Shaping a nanobody against a Halomonas DUF4129 protein

A tryptophan on a loop is the most distinctive residue of this site, where loops meet helices bearing acidic and hydrophobic side chains. The target is a DUF4129 domain-containing protein from Halomonas, possibly just one domain of it, and the binder is a nanobody.

Target: MADILSWTSLAMTGAGLFVGHILGRKQEKDNRNYHALVPIKEKLYAALDNKRDYVGWQAPTEEDIHRAIARLSKKKALKLSPLFSEYIDAQTFCLRTSEYGEPDFTVEQMSRYRQAADDLLKNL

Starting nanobody: QVQLVESGGGLVQAGGSLRLSCAASGYDFSDYSMGWFRQAPGKEREGVAAMRTLFGSELYADSVKGRFTISRDKGKNTVYLQMDSLKPEDTATYYCAALNSKYPPPYGGHWGQGTQVTVSS

Backbone model:
């Protein structure tokens, strides 16, 4: 009787500690991922609210994306990788240099940028 | 001070080839993606090709895929655009650009002065 209860109690306690450890680690990863992505979300909202026919300084830059990737868990970074890659590709042909009098970019390339930005934002 | 100087433009018949060069000075390329853009009179500026700092990839506009190739020499101070199977629609002024918004204006990015490419029928 006592030996069976002792083994059962030890097994139940060990399972509870293991589950608690796994959940705690998951919550730490979720918090880290959340904080890594907040700056990207804020900049994407600003970029998508912008009615201009170019990418401005308020949009996430390639450096901003790289910095976020470095802070993400490997699993989250891999999941978002195709969306990050398409966003940076689409952005590359729409960047302004801040010089006045710069030309407008093509409707096709700006449309690709806006779609990539929207797709990225929806999946953060 | 960053300077970008394009060269290698000219007149060529359709189906021909040209190689554009972009010599860069006055900065460290480690923080820049380098790109080629083109603009015909009265038209919008089109991104043509880029070499990305992150992900280590080459990017091409759909209109030039398979015909144009961007490259860089080992010194990292010169970027090239090899243009093959040229079409009259490729006629434009071609600009080299350093593409990065890491620094606040006016240090965000730079254009060269451009080199003319004219493709005759």
């Amino acid at each position: 009787m006592a030996d069976i209860l002792s083994w059962t109690s030890l097994a139940m306690t060990g399972a509870g500690l293991f589950v608690g450890h796994i959940l705690g680690r998951k919550q730490e990863k979720d918090n880290r991922n959340y904080h890594a992505l907040v700056p990207i979300k804020e900049k994407l909202y600003a970029a998508l609210d912008n009615k201009r026919d170019y990418v401005g300084w308020q949009a996430p830059t390639e450096e901003d994306i790289h910095r976020a990737i470095a802070r993400l868990s490997k699993k989250k970074a891999l999941k978002l990788s195709p969306l990050f890659s398409e966003y940076i590709d689409a952005q590359t042909f729409c960047l302004r240099t801040s010089e006045y009098g710069e030309p407008d970019f093509t409707v096709e390339q700006m449309s690709r940028y806006r779609q990539a930005a929207d797709d990225l934002l929806k999946n953060l | 001070q960053v300077q970008l100087v394009e060269s290698g433009g000219g007149l060529v018949q359709a189906g021909g080839s040209l190689r554009l060069s972009c010599a860069a000075s006055g900065y460290d390329f480690s923080d820049y993606s380098m790109g080629w853009f083109r603009q015909a009179p009265g038209k919008e500026r089109e991104g043509v090709a880029a070499m990305r700092t992150l992900f280590g990839s080459e990017l091409y506009a759909d209109s030039v895929k398979g015909r144009f190739t961007i490259s860089r020499d080992k010194g990292k101070n010169t970027v090239y655009l090899q243009m093959d199977s040229l079409k009259p629609e490729d006629t434009a002024t071609y600009y080299c650009a350093a593409l990065n918004s890491k620094y606040p204006p006016p240090y965000g990015g730079h254009w060269g002065q451009g080199t003319q490419v004219t493709v005759s029928s």

Every structure and verdict here is a computer model's view of the interface, with nothing measured at the bench. Numbering runs sequentially along each chain, without an antibody scheme. All changes are in the binder, and each mutant is made from and compared with the reference, the best design so far.

The binder's Arg52, in CDR2, lies against the target's Ile88 and forms a salt bridge with its Asp89, while Tyr107, in CDR3, has no steady contact. Does R52T + Y107Q help or hurt?

Result: It hurts badly in the prediction, and no reliable pose emerges. Threonine is short and uncharged, so the missing bridge is a plausible cause.

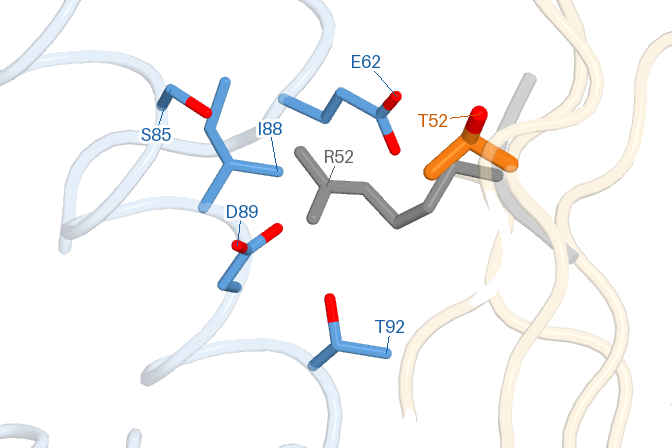
R52T on the reference pose near the target's Ile88 and Asp89, with the old side chain gray, the new one orange and target residues blue. Only one of the repeated predictions is pictured each time, with dashes for its possible hydrogen bonds; some don't hold up in repeat predictions, and the text doesn't count them.

The binder's Leu54, also in CDR2, rests on the target's Glu62 and His66 and hydrogen-bonds to Glu62 through its backbone. Is R52Y + L54R predicted to bind more weakly than the reference, or more strongly?

Result: Much more weakly, most likely. The model cannot place this mutant confidently. An arginine at 54 apparently does not make up for the one removed at 52.

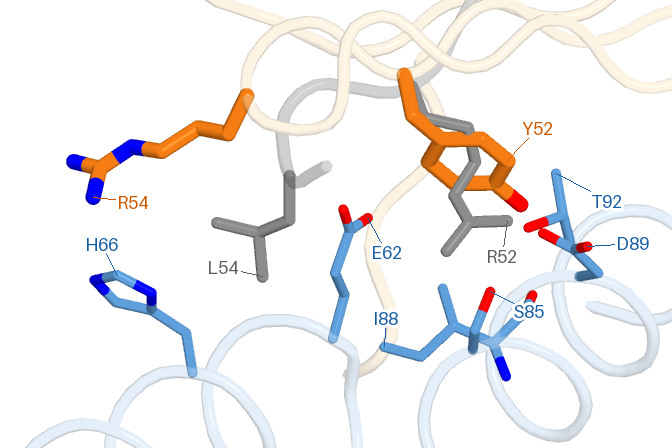
R52Y + L54R on the reference pose, with the target's Glu62, His66 and Asp89.

The binder's Thr53 only grazes the target's Glu62, and its Lys102 grazes the target's Glu63. Does T53V + K102H sacrifice predicted binding strength?

Result: Yes, predicted strength falls, and the pose becomes uncertain. Losing a hydroxyl and a positive charge beside two glutamates may both matter.

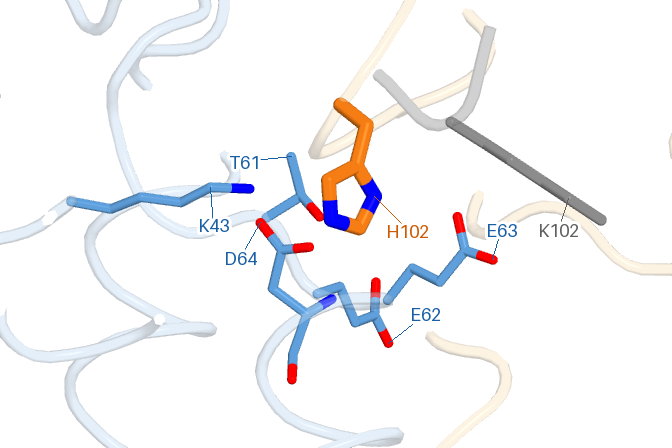
K102H on the reference pose, near the target's Glu62, Glu63 and Asp64.

The binder's Ser33, in CDR1, just brushes the target's Glu62. With Arg52 and its salt bridge also replaced, is S33T + R52M modelled as a better binder, a worse one, or equivalent?

Result: A far worse binder by prediction, with no dependable pose. Methionine keeps much of arginine's length without its charge, which suggests that reach alone is not enough.

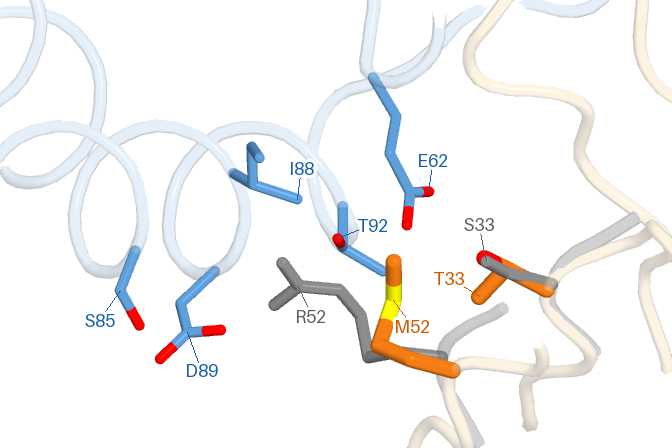
S33T + R52M on the reference pose, with the target's Glu62, Ile88 and Asp89.

The binder's Ser33 and Leu54 both meet the target's Glu62, one faintly and one closely. Does S33Y + L54Y help or hurt?

Result: It is predicted to hurt greatly. No convincing complex forms, perhaps because two aromatic rings crowd this patch.

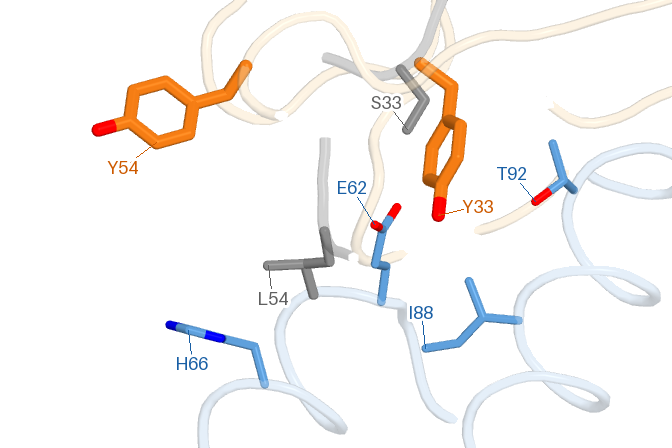
S33Y + L54Y on the reference pose, near the target's Glu62 and His66.

The binder's Pro106, in CDR3, lightly touches the target's Ser98 and Glu99, while Arg52 pairs with the target's Asp89. Would R52F + P106G be expected to bind more weakly or more strongly?

Result: Far more weakly, most likely, and without a trustworthy pose. Every replacement of Arg52 has fared this way, hinting that its charge anchors the starting design, although each came with a second change.

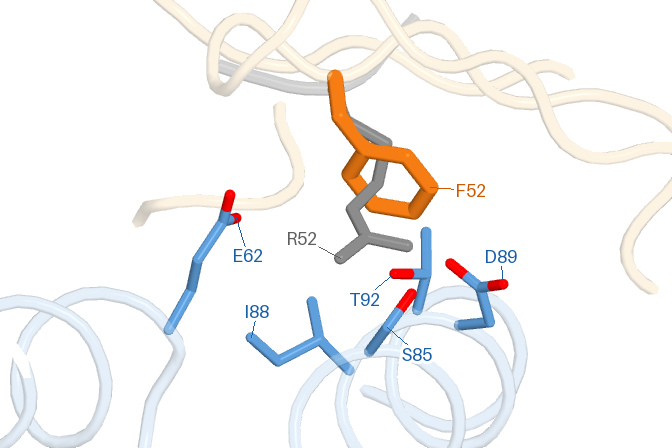
R52F on the reference pose, beside the target's Ile88 and Asp89.

The binder's Ala50 makes glancing contact with the target's Thr92 and Phe93, as does its His110 with the target's Thr97. Does A50V + H110Q sacrifice computed binding strength?

Result: Yes, a great deal in the model, which settles on no pose. Such faint contacts do not explain the loss, though valine may simply lack room.

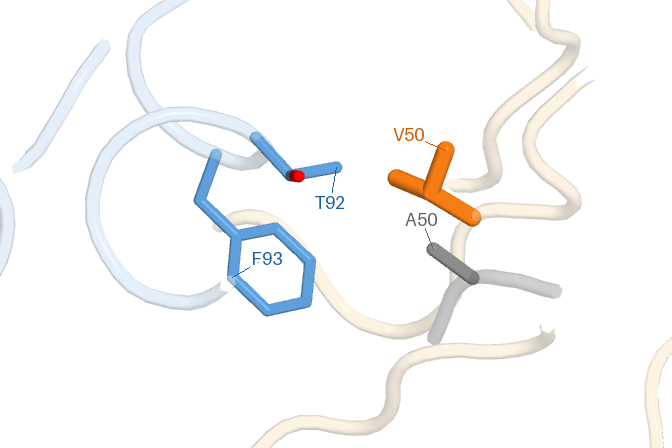
A50V beside the target's Thr92 and Phe93.

The binder's Pro105 skims the target's Trp57, and Leu54 lies on the target's Glu62 and His66. Is L54Q + P105D better, worse, or equivalent?

Result: Worse, as computed, with the pose in doubt. Glutamine gives up leucine's nonpolar surface, and aspartate brings negative charge to an already acidic site. Either could be responsible.

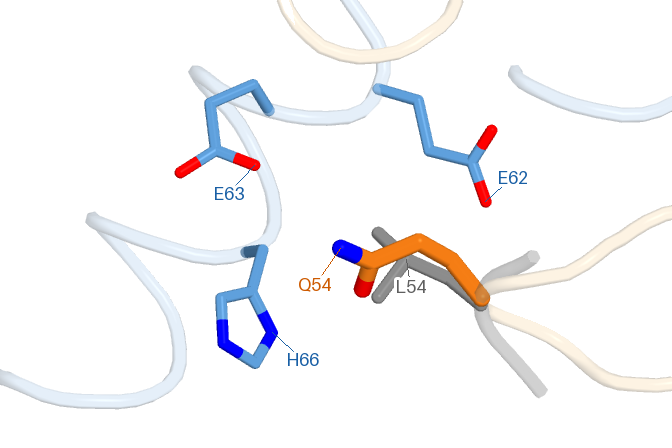
L54Q near the target's Glu62, Glu63 and His66.

Take the binder's Pro105 alone, with its slight touch on the target's Trp57. Does P105H help or hurt?

Result: Neither, in the prediction, and the reference stays. Histidine skims the same tryptophan, so proline seems dispensable here at this stage.

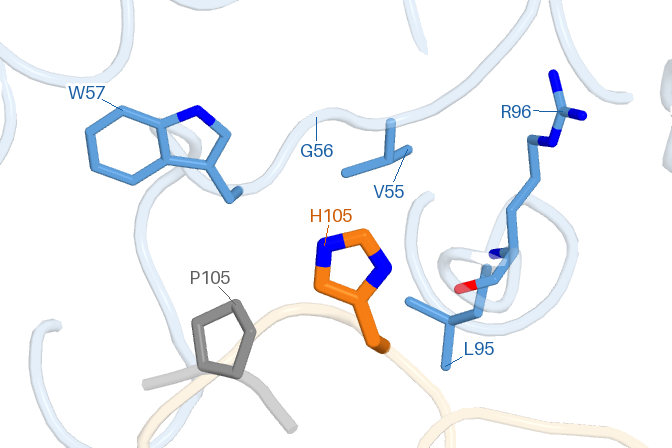
P105H near the target's Val55, Trp57 and Arg96, with the old binder laid onto the new pose.

The binder's Ser33 and Thr53 each sit at the fringe of the target's Glu62. Is S33R + T53N predicted to bind more weakly or more strongly?

Result: Much more strongly, most likely, and this becomes the reference. Arg33 forms a salt bridge with the target's Asp89, and both leans on and hydrogen-bonds to its Thr92. Asn53 hydrogen-bonds to the target's Glu62, and the binder's Ser57 to Asp89. Arg52 gives up its bridge and its packing. The acid may be better served from position 33, but the two changes share the credit.

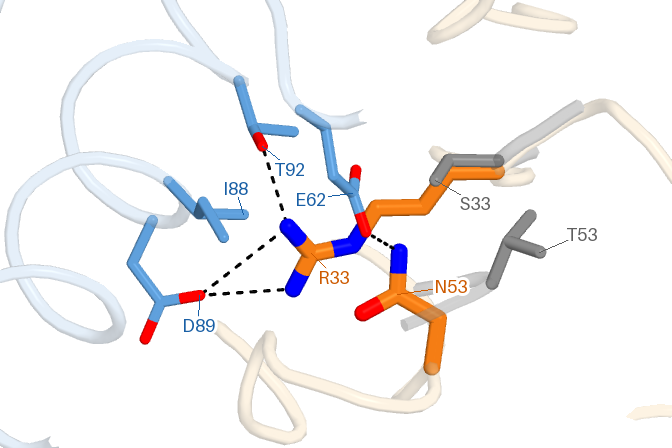
S33R + T53N with the target's Glu62, Asp89 and Thr92.

Now the binder's Arg33 holds the target's Asp89 and Thr92, and Tyr107 brushes the target's Arg96. Does R33S + Y107G sacrifice modelled binding strength?

Result: Yes, the predicted loss is large, and no pose is credible. Serine cannot replace arginine's bridge, and glycine may also loosen CDR3.

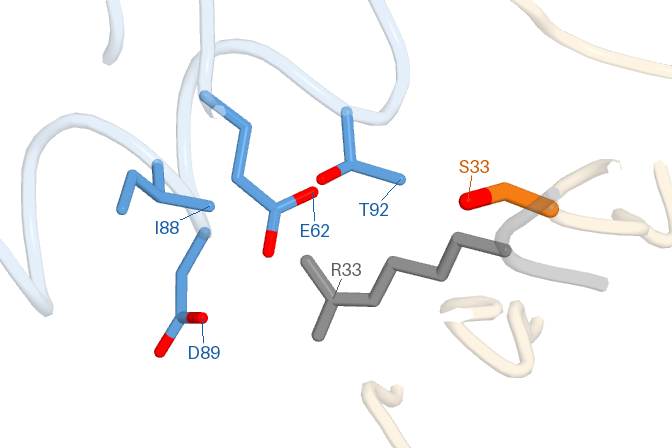
R33S with the target's Asp89 and Thr92.

Starting from those same contacts of Arg33 and Tyr107, is R33S + Y107E better, worse, or equivalent?

Result: Far worse, by prediction. The pose shifts, and neither new residue keeps a steady contact. The binder's Arg52 returns to the target's Asp89, while Asn53 loses the target's Glu62. Arg33 looks important, though both reversions also remove Tyr107.

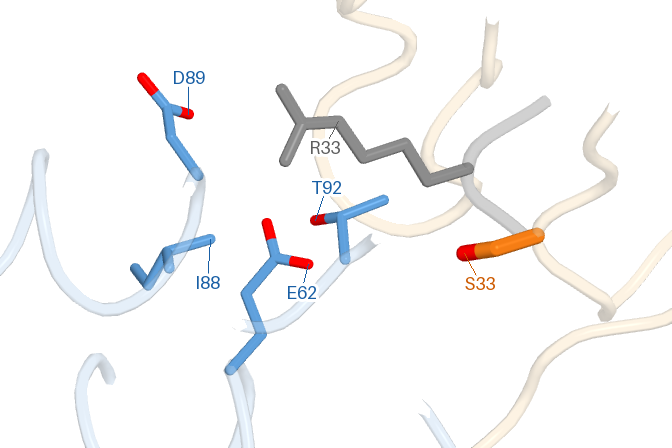
R33S near the target's Glu62, Ile88 and Asp89.

The binder's Asn53 hydrogen-bonds to the target's Glu62, and its Gly56 hovers by the target's Ile88 and Asp89. Does N53D + G56S help or hurt?

Result: It hurts, the model says. Ser56 gains a hydrogen bond to Asp89, but the binder's Ser57 loses its backbone bond there, and Asp53 sits close to Glu62. Repulsion between those two acids probably outweighs the gain.

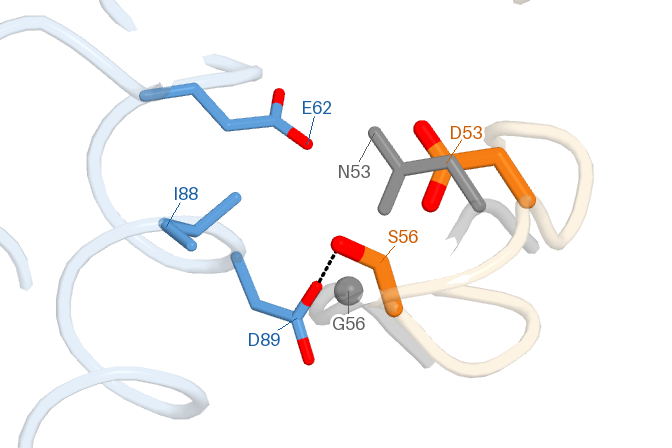
N53D + G56S with the target's Glu62, Ile88 and Asp89.

The binder's Ser101, in CDR3, nestles against the target's Glu62, and Ala50 grazes the target's Thr92 and Phe93. Would A50L + S101F be expected to bind more weakly or more strongly?

Result: Far more weakly, most likely, with no clear placement. Both changes add bulk where space may be tight, echoing the mutant with valine at 50.

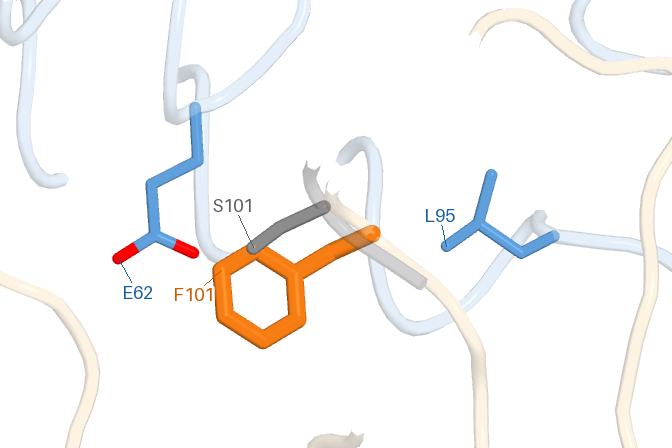
S101F beside the target's Glu62 and Leu95.

The binder's Asn53 still bonds to the target's Glu62, and Tyr107 brushes the target's Arg96. Does N53T + Y107D sacrifice predicted binding strength?

Result: Yes, modelled strength drops. Thr53 keeps a bond to Glu62, but Asp107 finds no steady partner, and the binder's Arg33 and Ser57 lose their salt bridge and hydrogen bonds to the target's Asp89. That disruption is the likely cost, whichever change causes it.

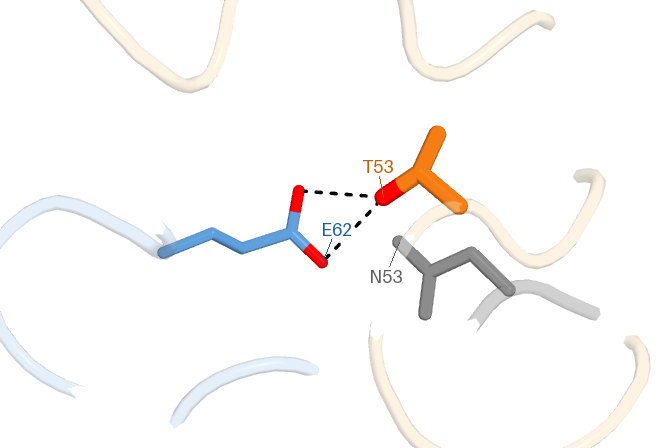
N53T beside the target's Glu62.

In the current reference, the binder's Pro106 rests on the target's Trp57. Is P106S better, worse, or equivalent?

Result: A better binder in the prediction, and the new reference. Ser106 lies against the target's Tyr54 and Gly56 and hydrogen-bonds to the backbone of its Val55. The binder's Asn53 also trades the target's Glu62 for its Ser85 and Asp89. This change stands alone, and it probably works because serine can donate a hydrogen bond and frees the backbone from proline's ring.

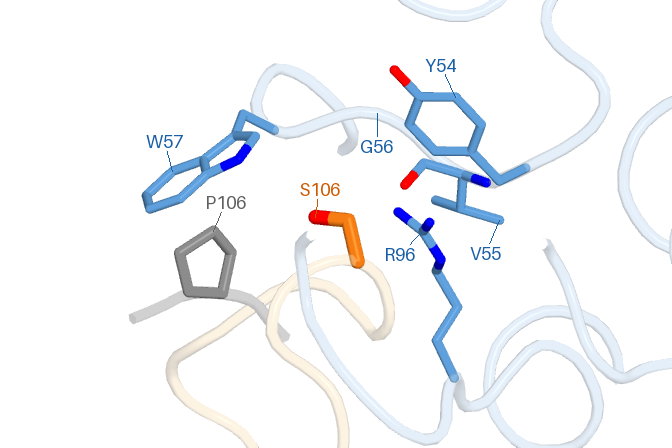
P106S with the target's Tyr54, Val55, Gly56 and Trp57, the old binder laid onto the new pose.

The binder's Leu99 presses on the target's Leu95, and its Gly108 runs lightly along the target's loop from Leu95 to Glu99. Does L99N + G108M help or hurt?

Result: It hurts severely, as modelled. Neither new residue holds a contact, the pose shifts, and the binder's Arg33 leaves the target's Asp89 for its Glu62. Breaking the leucine pair may unseat CDR3, though methionine could contribute.

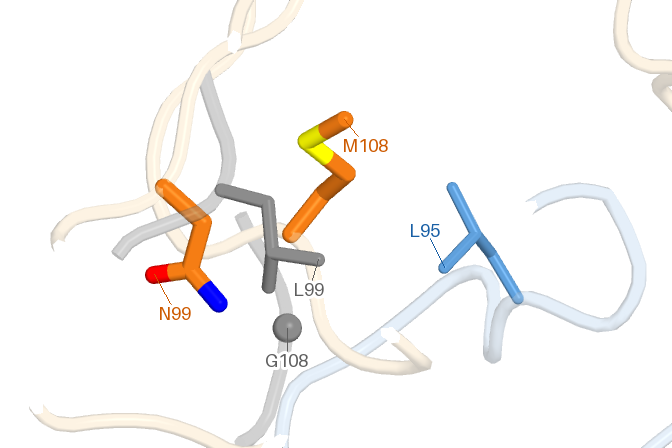
L99N + G108M near the target's Leu95, with the old binder laid onto the new pose.

The binder's Tyr103 scarcely meets the target's Thr61, and Gly108 skirts the target's loop around Thr97. Is Y103R + G108K predicted to bind more weakly or more strongly?

Result: More strongly, most likely, so both are kept. Arg103 remains peripheral, while Lys108 lies along the target's Glu99 and hydrogen-bonds to it through the binder's backbone. The binder's Leu99 adds contact with the target's Thr92. Extra positive charge plausibly suits this acidic surface, but neither change is tested alone.

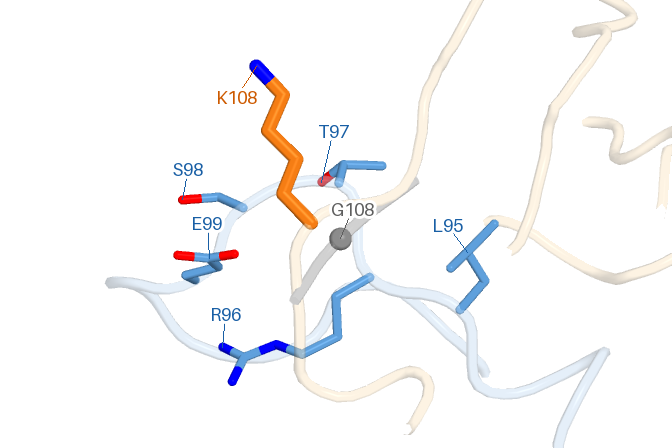
G108K along the target's loop from Leu95 to Glu99.

The best design overall carries S33R + T53N + Y103R + P106S + G108K. It is predicted to bind far better than the start, with a confidently modelled interface.

Final nanobody: QVQLVESGGGLVQAGGSLRLSCAASGYDFSDYRMGWFRQAPGKEREGVAAMRNLFGSELYADSVKGRFTISRDKGKNTVYLQMDSLKPEDTATYYCAALNSKRPPSYKGHWGQGTQVTVSS

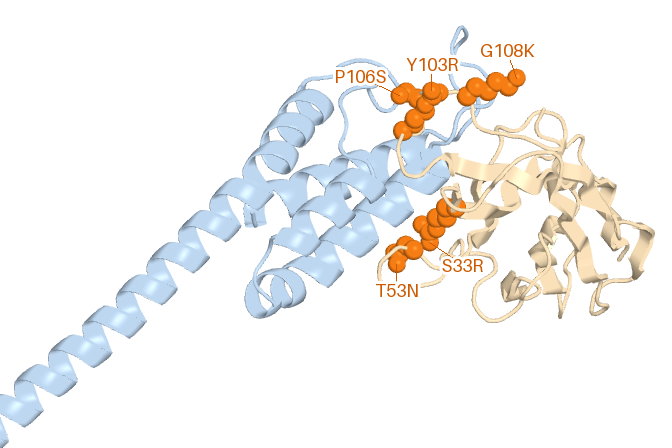
The whole final complex, with the target pale blue, the binder pale orange and the side chains that differ from the start as orange spheres.

What does this target want? The predictions favor an arginine facing its Asp89, best supplied from binder position 33, and a neutral hydrogen-bonding asparagine at 53 beside its Ser85 and Asp89. Along the target's loops, they favor a small hydrogen-bond donor at binder position 106 and, as a pair, basic residues at 103 and 108.

Nonpolar side chains carry much of the remaining modelled interface. The binder's Leu54 and Phe55 cover the target's helices around Ile65, Ile69 and Ile88, while its Phe37, Leu59, Leu99 and Trp111 gather around the target's Phe93 and Leu95. Backbone hydrogen bonds tie the binder's Ser101 to the target's Glu62 and Glu63, and its Pro105 and Gly109 to the target's Arg96.

With the caution that these lessons come from paired changes, the predictions disfavor removing the arginine that serves Asp89, adding bulk at binder positions 50 and 101, replacing the leucines at 54 and 99, and placing acids at 53, 105 or 107.